The binder covered a largely nonpolar patch of a PIN domain-containing protein from Leptospirillum, made up of an exposed strand edge, the loop leading into it and parts of the neighboring helices. All structures and binding outcomes described here were computed, not measured in experiments.

Target sequence: MATALYLDSSAIVKFYVHEPHYQNVRQWAESADILATSEIAYTEVVSAFSQKVRSEEIGWDYVSQVLPKLNQLWFGRLAVVRIDPLEAAQYVLSPTFPLRAMDSVHLHAAIAFRSQMPEYSVMFCSFDRRLIQAANTYGFRVLDEDAAKRGEPLKV

Starting minibinder, 66 residues: MIVFAILTEDEFLDLLARLKEEFGESEVDSVEIIPSDDDDGRYRYRFYVSASMAVAILEFAKRIRQ

Backbone model:
């Protein structure tokens, strides 16, 4: 069965910053037939790089090296889900989860992507606890920190 | 859906021909496609497309990278 992997910004950052489980994220992405994310993810990832420079975790030299690689991913490897802000807002209003605005945008994007991809097994990759919980409740198989610790492969 | 591909003009025309064969000329003619300049005779094309067409474009881009 064809597989699709939706990645939030926490997952995409791990392609380029050697945080725990970064190798698992790269392996899952390489195994997937299609990669997807929200249109807001590019700015979120660049914002995360900027914050890591300010905190001295990485230098500007390193950002200069990885930004072209992020662009290679973005321009030619990702299906980018266009956001409807009114639809995304509905998940913030849900009584089921205490979601932040960015969480609801990613959840909306992943649900919209899955609904358009009925012949794909669509999985969700994230390291944000609130978003992981919401994605599980909406029936996604979630590839997260626990999946990485178990050595779980994308294709089962 | 939004997808991007970095293509030469010849690769872009080849992609359009393949999409028209699979999806029909009318559907492809209605697609919004926005080019931007890049280096080395390549353009960055932004496509606003259905999910099925997005898959086709990404598969085409993957073959070109190989």
């Amino acid at each position: 069965m064809a597989t699709a992997l939706y990645l939030d910004s926490s997952a995409i950052v791990k392609f380029y910053v050697h945080e725990p489980h970064y190798q698992n994220v790269r392996q899952w992405a390489e195994s997937a037939d299609i990669l997807a994310t929200s249109e807001i993810a590019y700015t979120e990832v660049v914002s995360a790089f900027s914050q890591k420079v300010r905190s001295e975790e990485i230098g500007w030299d390193y950002v200069s090296q990885v930004l072209p690689k992020l662009n290679q991913l973005w321009f030619g490897r990702l299906a980018v889900v266009r956001i409807d802000p009114l639809e995304a807002a509905q998940y913030v209003l849900s009584p089921t989860f205490p979601l932040r605005a960015m969480d609801s945008v990613h959840l909306h994007a992943a649900i919209a992507f899955r609904s358009q991809m009925p012949e794909y097994s669509v999985m969700f990759c994230s390291f944000d606890r609130r978003l992981i919980q919401a994605a599980n409740t909406y029936g996604f198989r979630v590839l997260d920190e626990d999946a990485a610790k178990r050595g779980e492969p994308l294709k089962v | 859906m939004i997808v991007f591909a970095i293509l030469t003009e010849d690769e872009f025309l080849d992609l359009l021909a393949r999409l028209k064969e699979e999806f029909g000329e009318s559907e492809v003619d209605s697609v919004e496609i926005i080019p931007s300049d890049d280096d080395d005779g390549r353009y960055r094309y932004r496509f606003y497309v259905s999910a099925s067409m997005a898959v086709a474009i990404l598969e085409f881009a993957k073959r070109i990278r190989q």

The binder's first strand formed backbone hydrogen bonds from Ile2 to target Val80 and from Phe4 to target Gly76. Its third helix laid Val55, Leu58 and Arg65 on the adjacent surface. This sequence was the initial reference, the running best on which mutations were made and judged.

## Design 1

Phe4Tyr/Asp37Pro/Glu59Pro/Arg65Ser was expected to hurt binding. Tyr4 still lay against target Trp74 and Phe75 and reached Val80, but lost the backbone bond to Gly76. Ser65 gave up arginine's hydrogen bond to that same glycine. Neither proline made steady target contact, although Pro59 may have distorted the third helix.

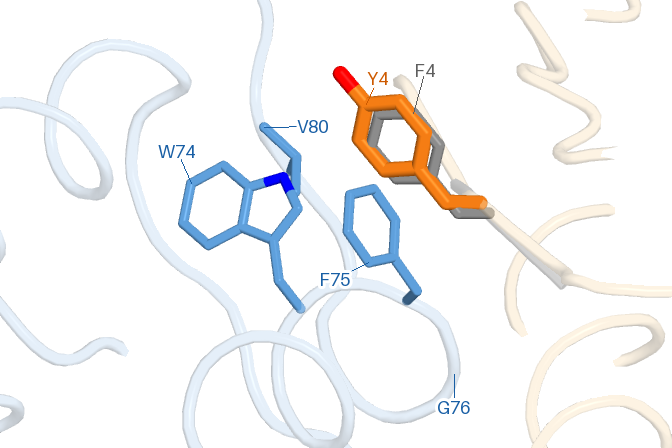
Phe4Tyr beside target Trp74, Phe75, Gly76 and Val80, with the old side chain gray, the new one orange and target residues blue. These views use one predicted model apiece and draw its polar contacts as dashes; the description keeps to bonds found in a majority of the models.

## Design 2

Ile6Thr/Glu59Pro was expected to hurt. The smaller, more polar threonine lost isoleucine's contact with target Phe75. Binder Phe4 also lost its backbone bond, and Leu58 no longer rested on target Leu78 and Ala79. Proline cannot donate a helical hydrogen bond, so it may have caused these wider shifts.

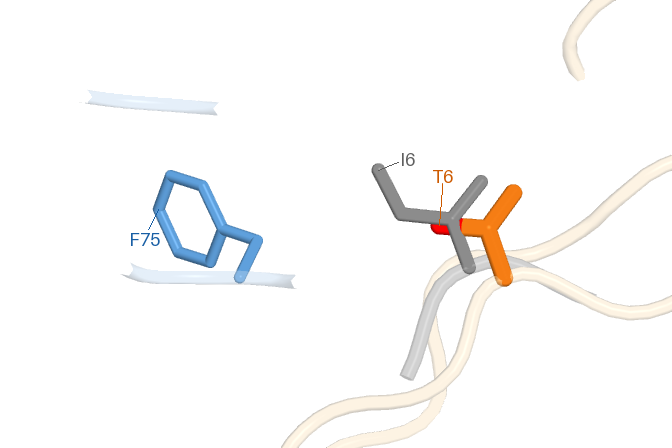
Ile6Thr beside target Phe75.

## Design 3

Met1Phe/Phe4Lys/Val55Ser was expected to hurt severely, and the binder could not be placed reliably. The original side chains had covered target Phe113, the Trp74 and Phe75 pair, and Ile34, respectively. Charged lysine and polar serine were plausibly poor partners for those nonpolar surfaces.

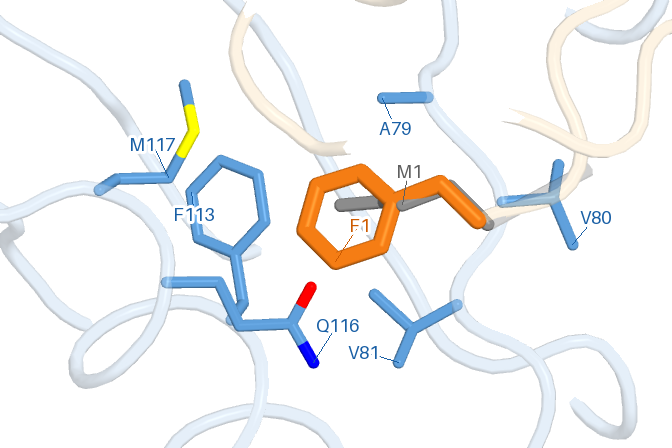
Met1Phe near target Val81, Phe113, Gln116 and Met117.

## Design 4

Ala51Gly/Ala61Phe was expected to help, and this design became the reference. Gly51 exchanged alanine's packing against target Gln116 for a hydrogen bond from its own backbone. Phe61 covered target Gly76, which alanine had only grazed. Binder Val55 gained contact with target Tyr120, while Ile2 lost its packing against target Val80. Either mutation could have supplied the benefit.

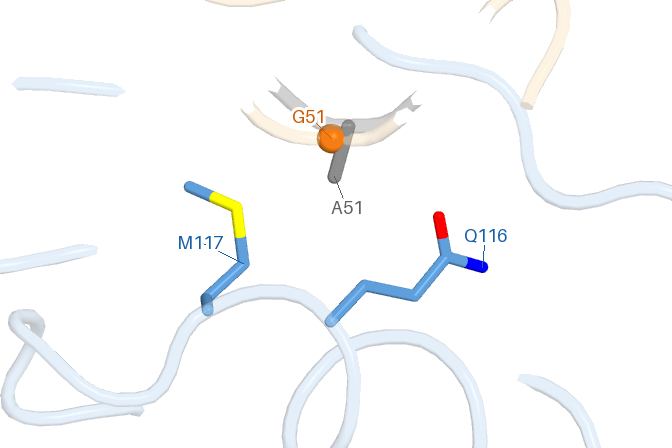
Ala51Gly beside target Gln116 and Met117.

## Design 5

For Gly51Tyr/Leu58Asn/Phe61Leu/Arg65Asp, the expected harm was large. Tyr51 traded the hydrogen bond for packing against target Phe113, Gln116 and Met117, and Leu61 stayed on target Gly76. However, Asn58 only brushed target Ile34, Arg77, Leu78 and Ala79, where leucine had been seated, and binder positions 4 and 65 lost their bonds to target Gly76. These losses probably outweighed the added packing.

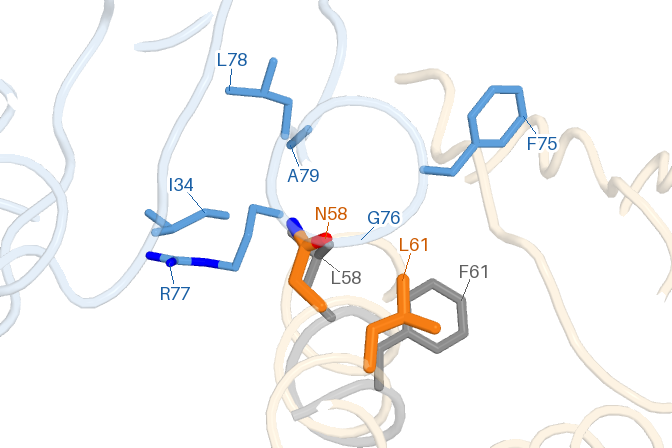
Leu58Asn/Phe61Leu near target Ile34 and the stretch from Phe75 to Ala79.

## Design 6

Ile2Tyr/Val3Leu/Tyr48Phe/Leu58Met was expected to hurt greatly. In the reference, Ile2 and Tyr48 lay against target Arg82, Val3 grazed target Leu78, and Leu58 sat beside target Ile34. No dependable arrangement emerged for the variant, so contacts could not show why these mostly conservative mutations cost so much.

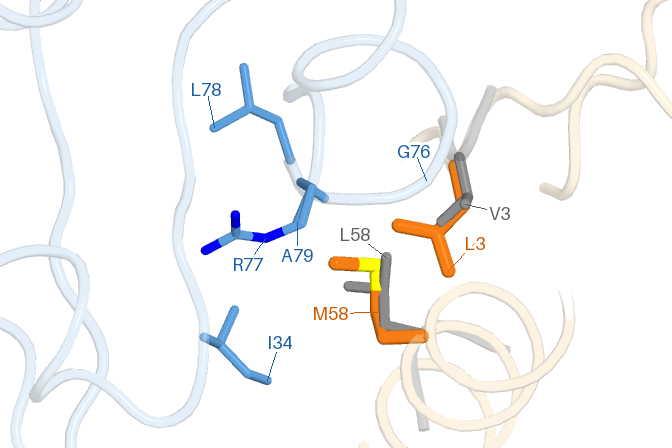
Val3Leu/Leu58Met near target Ile34, Arg77, Leu78 and Ala79.

## Design 7

Phe4Tyr/Glu11Gln/Leu13Asp/Phe61Leu was expected to help, and all four mutations were carried forward. Tyr4 preserved the packing against target Trp74, Phe75 and Val80 and the backbone bond to Gly76. Leu61 covered that glycine as phenylalanine had, while binder positions 11 and 13 stayed off the interface. The contacts did not explain the gain, but the result suggested that Tyr4 had not been the main problem in design 1.

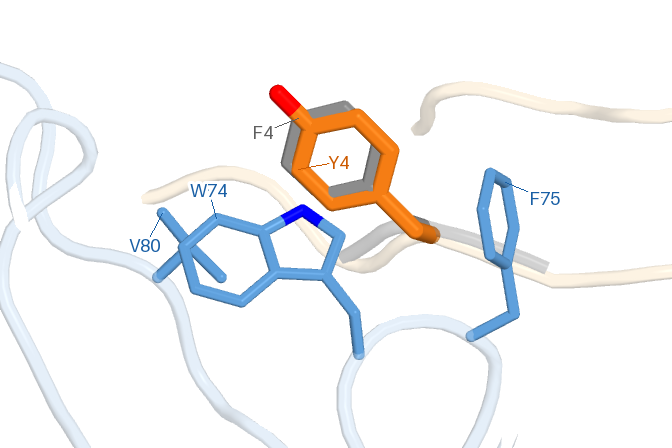
Phe4Tyr beside target Trp74, Phe75 and Val80.

## Design 8

Tyr4Asn/Arg44Glu was expected to hurt badly. Asn4 kept the backbone bond and still touched target Trp74 and Phe75, but no longer reached Val80. Glu44 remained against target Phe75, and binder Met1 lost contact with target Met117. Removing a ring from the aromatic patch may have been costly, as may replacing arginine with a carboxylate, which is generally less suited to an aromatic face.

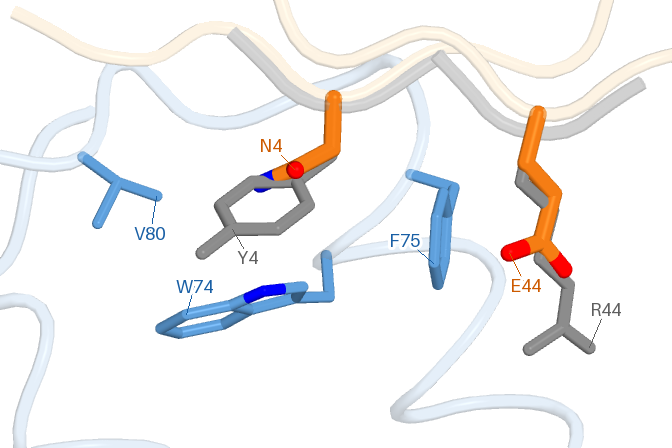
Tyr4Asn/Arg44Glu beside target Trp74, Phe75 and Val80.

## Design 9

Leu58Gln/Leu61Ile was expected to do great harm, and left the binder's position uncertain. The leucines had covered target Ile34 and the stretch from Gly76 to Ala79. Glutamine presumably fitted this site poorly because its amide needs hydrogen-bond partners, and the branching of isoleucine near the backbone may have disfavored the helix.

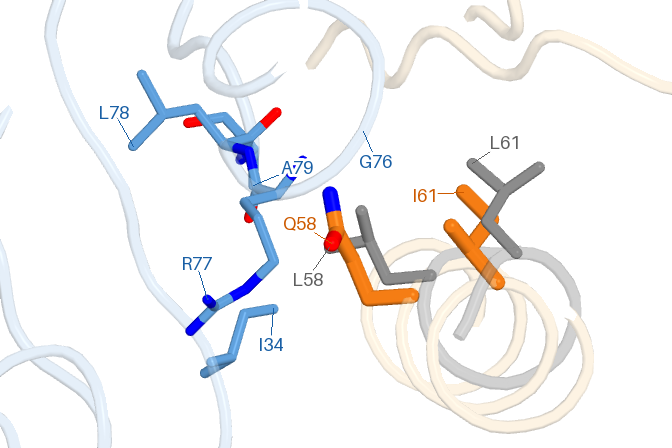
Leu58Gln/Leu61Ile near target Ile34 and Gly76 through Ala79.

## Design 10

Tyr4Arg/Ile6Phe/Leu58Arg was expected to hurt severely, with no trustworthy model of the complex. Arginines replaced the ring beside target Trp74 and the leucine beside target Ile34, so binding would probably have required stripping water from charged groups. The effect of Phe6, where isoleucine had met target Phe75, could not be separated.

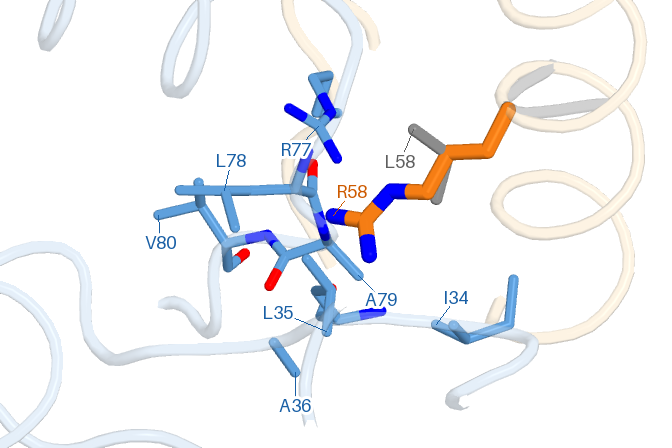
Leu58Arg, laid onto the earlier design's pose, near target Ile34, Arg77, Leu78 and Ala79.

## Design 11

With Tyr4Leu/Arg44Asp/Tyr48Arg, binding was expected to suffer greatly, and the new contacts were unresolved. As in design 8, the binder lost a ring and gained an acid at positions facing target Phe75. Arg48 may also have been repelled by target Arg82, against which the tyrosine had rested.

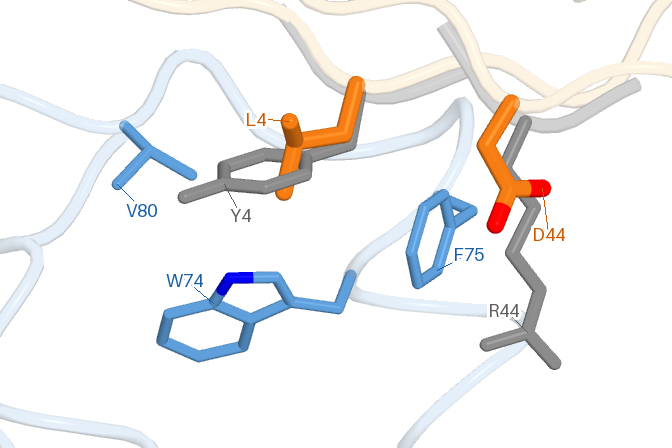
Tyr4Leu/Arg44Asp near target Trp74, Phe75 and Val80.

## Design 12

Ile2Leu/Leu58Gln/Arg65Tyr was expected to hurt sharply, and gave no clear binding mode. It altered the strand residue paired with target Val80 and removed the arginine bonded to target Gly76. Gln58, shared with design 9, again pointed to a cost for polarity beside target Ile34, without isolating it.

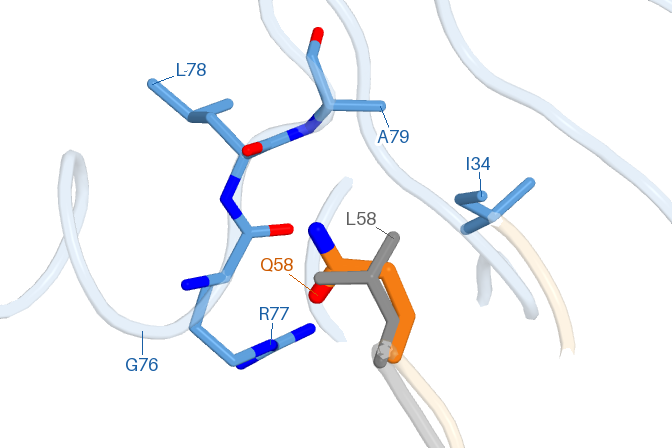
Leu58Gln near target Ile34, Arg77, Leu78 and Ala79.

## Design 13

Met1Leu/Asp38Asn/Glu59Arg was expected to help, making this design the reference. Leu1 kept methionine's contacts with target Phe113 and Gln116 and exchanged Met117 for Val81. Binder positions 38 and 59 had no steady target contact before or after. Leucine may have fitted the nonpolar site better, although the charge changes could also have contributed.

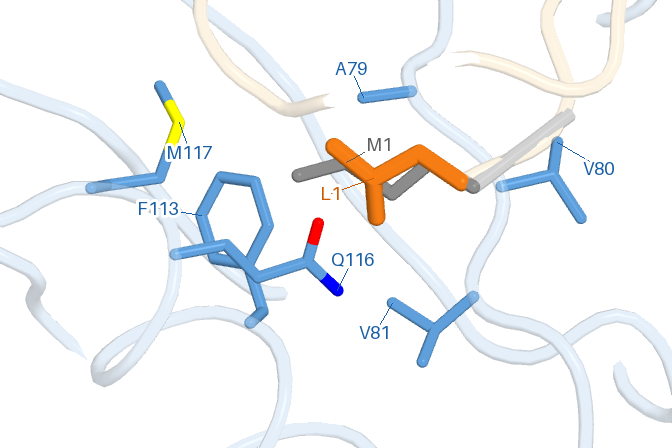
Met1Leu among target Val81, Phe113, Gln116 and Met117.

## Design 14

Ile6Thr/Arg63Glu/Arg65Ser was expected to hurt badly. Thr6 scarcely reached target Phe75, and Ser65 lost both the hydrogen bond to target Gly76 and the packing against Arg77. Binder position 63 remained outside the interface. The contacts of Arg65 may therefore have been worth its closeness to a like charge, though the shortened side chain at position 6 offered another explanation.

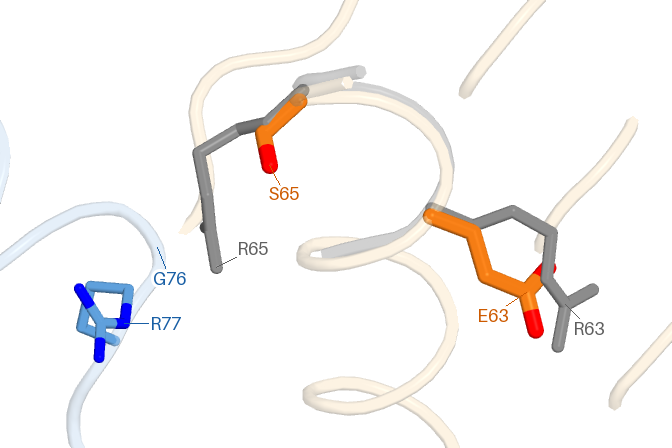
Arg63Glu/Arg65Ser with target Gly76 and Arg77.

## Design 15

For Ile2Lys/Arg44Lys/Leu61Phe, the expected harm was severe. Lys2 retained isoleucine's backbone bond to target Val80 and contact with Arg82, and added a salt bridge to target Glu39. Lys44 still met target Phe75, and Phe61 still covered target Gly76. The contacts left this loss unexplained, showing that a new salt bridge did not guarantee a better prediction.

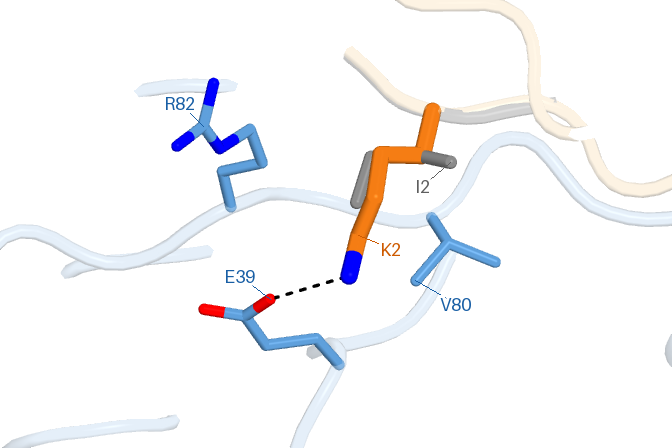
Ile2Lys beside target Glu39, Val80 and Arg82.

## Design 16

Val55Ala/Leu58Asp was expected to hurt greatly, and the binder found no convincing placement. Valine had touched target Ile34 and Tyr120, and leucine had spanned target Ile34 and Arg77 through Ala79. Shrinking one side chain and charging the other probably undermined the helix's nonpolar face.

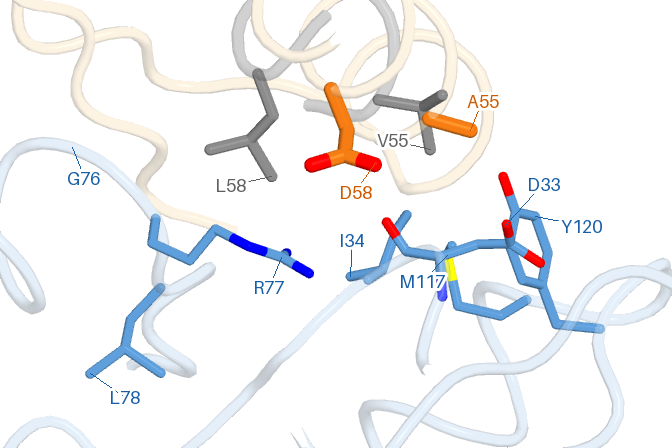
Val55Ala/Leu58Asp near target Ile34, Arg77, Leu78 and Tyr120.

## The final design

Design 13 was the best overall and was predicted to bind far better than the start. It carried Met1Leu/Phe4Tyr/Glu11Gln/Leu13Asp/Asp38Asn/Ala51Gly/Glu59Arg/Ala61Leu, accumulated through designs 4, 7 and 13.

Final sequence: LIVYAILTEDQFDDLLARLKEEFGESEVDSVEIIPSDNDDGRYRYRFYVSGSMAVAILRFLKRIRQ

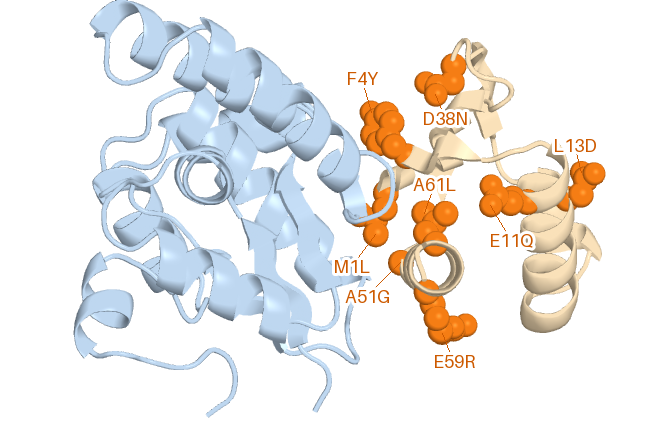
The final complex, with the target pale blue, the binder pale orange and side chains that differ from the start as orange spheres.

Because mutations always came in groups, the preferences of single positions remained inferences. The predictions favored a binder strand bonded through the backbone at positions 2 and 4 to target Val80 and Gly76, with leucine at 1, isoleucine at 2 and an aromatic ring at 4. Binder Ile6 and Arg44 covered target Phe75, and Tyr48 met target Arg82.

On the helix, the predictions favored a small residue at 51, nonpolar Val55 and Leu58 against target Ile34, and Leu61 and Arg65 to cover and hydrogen-bond to target Gly76, respectively. They argued against proline in this helix, loss of the ring at 4, threonine at 6, acids at 44 and removal of Arg65. Above all, they disfavored replacing Leu58: every design that did so, whether with a polar residue, a charged one or even methionine, was expected to hurt greatly.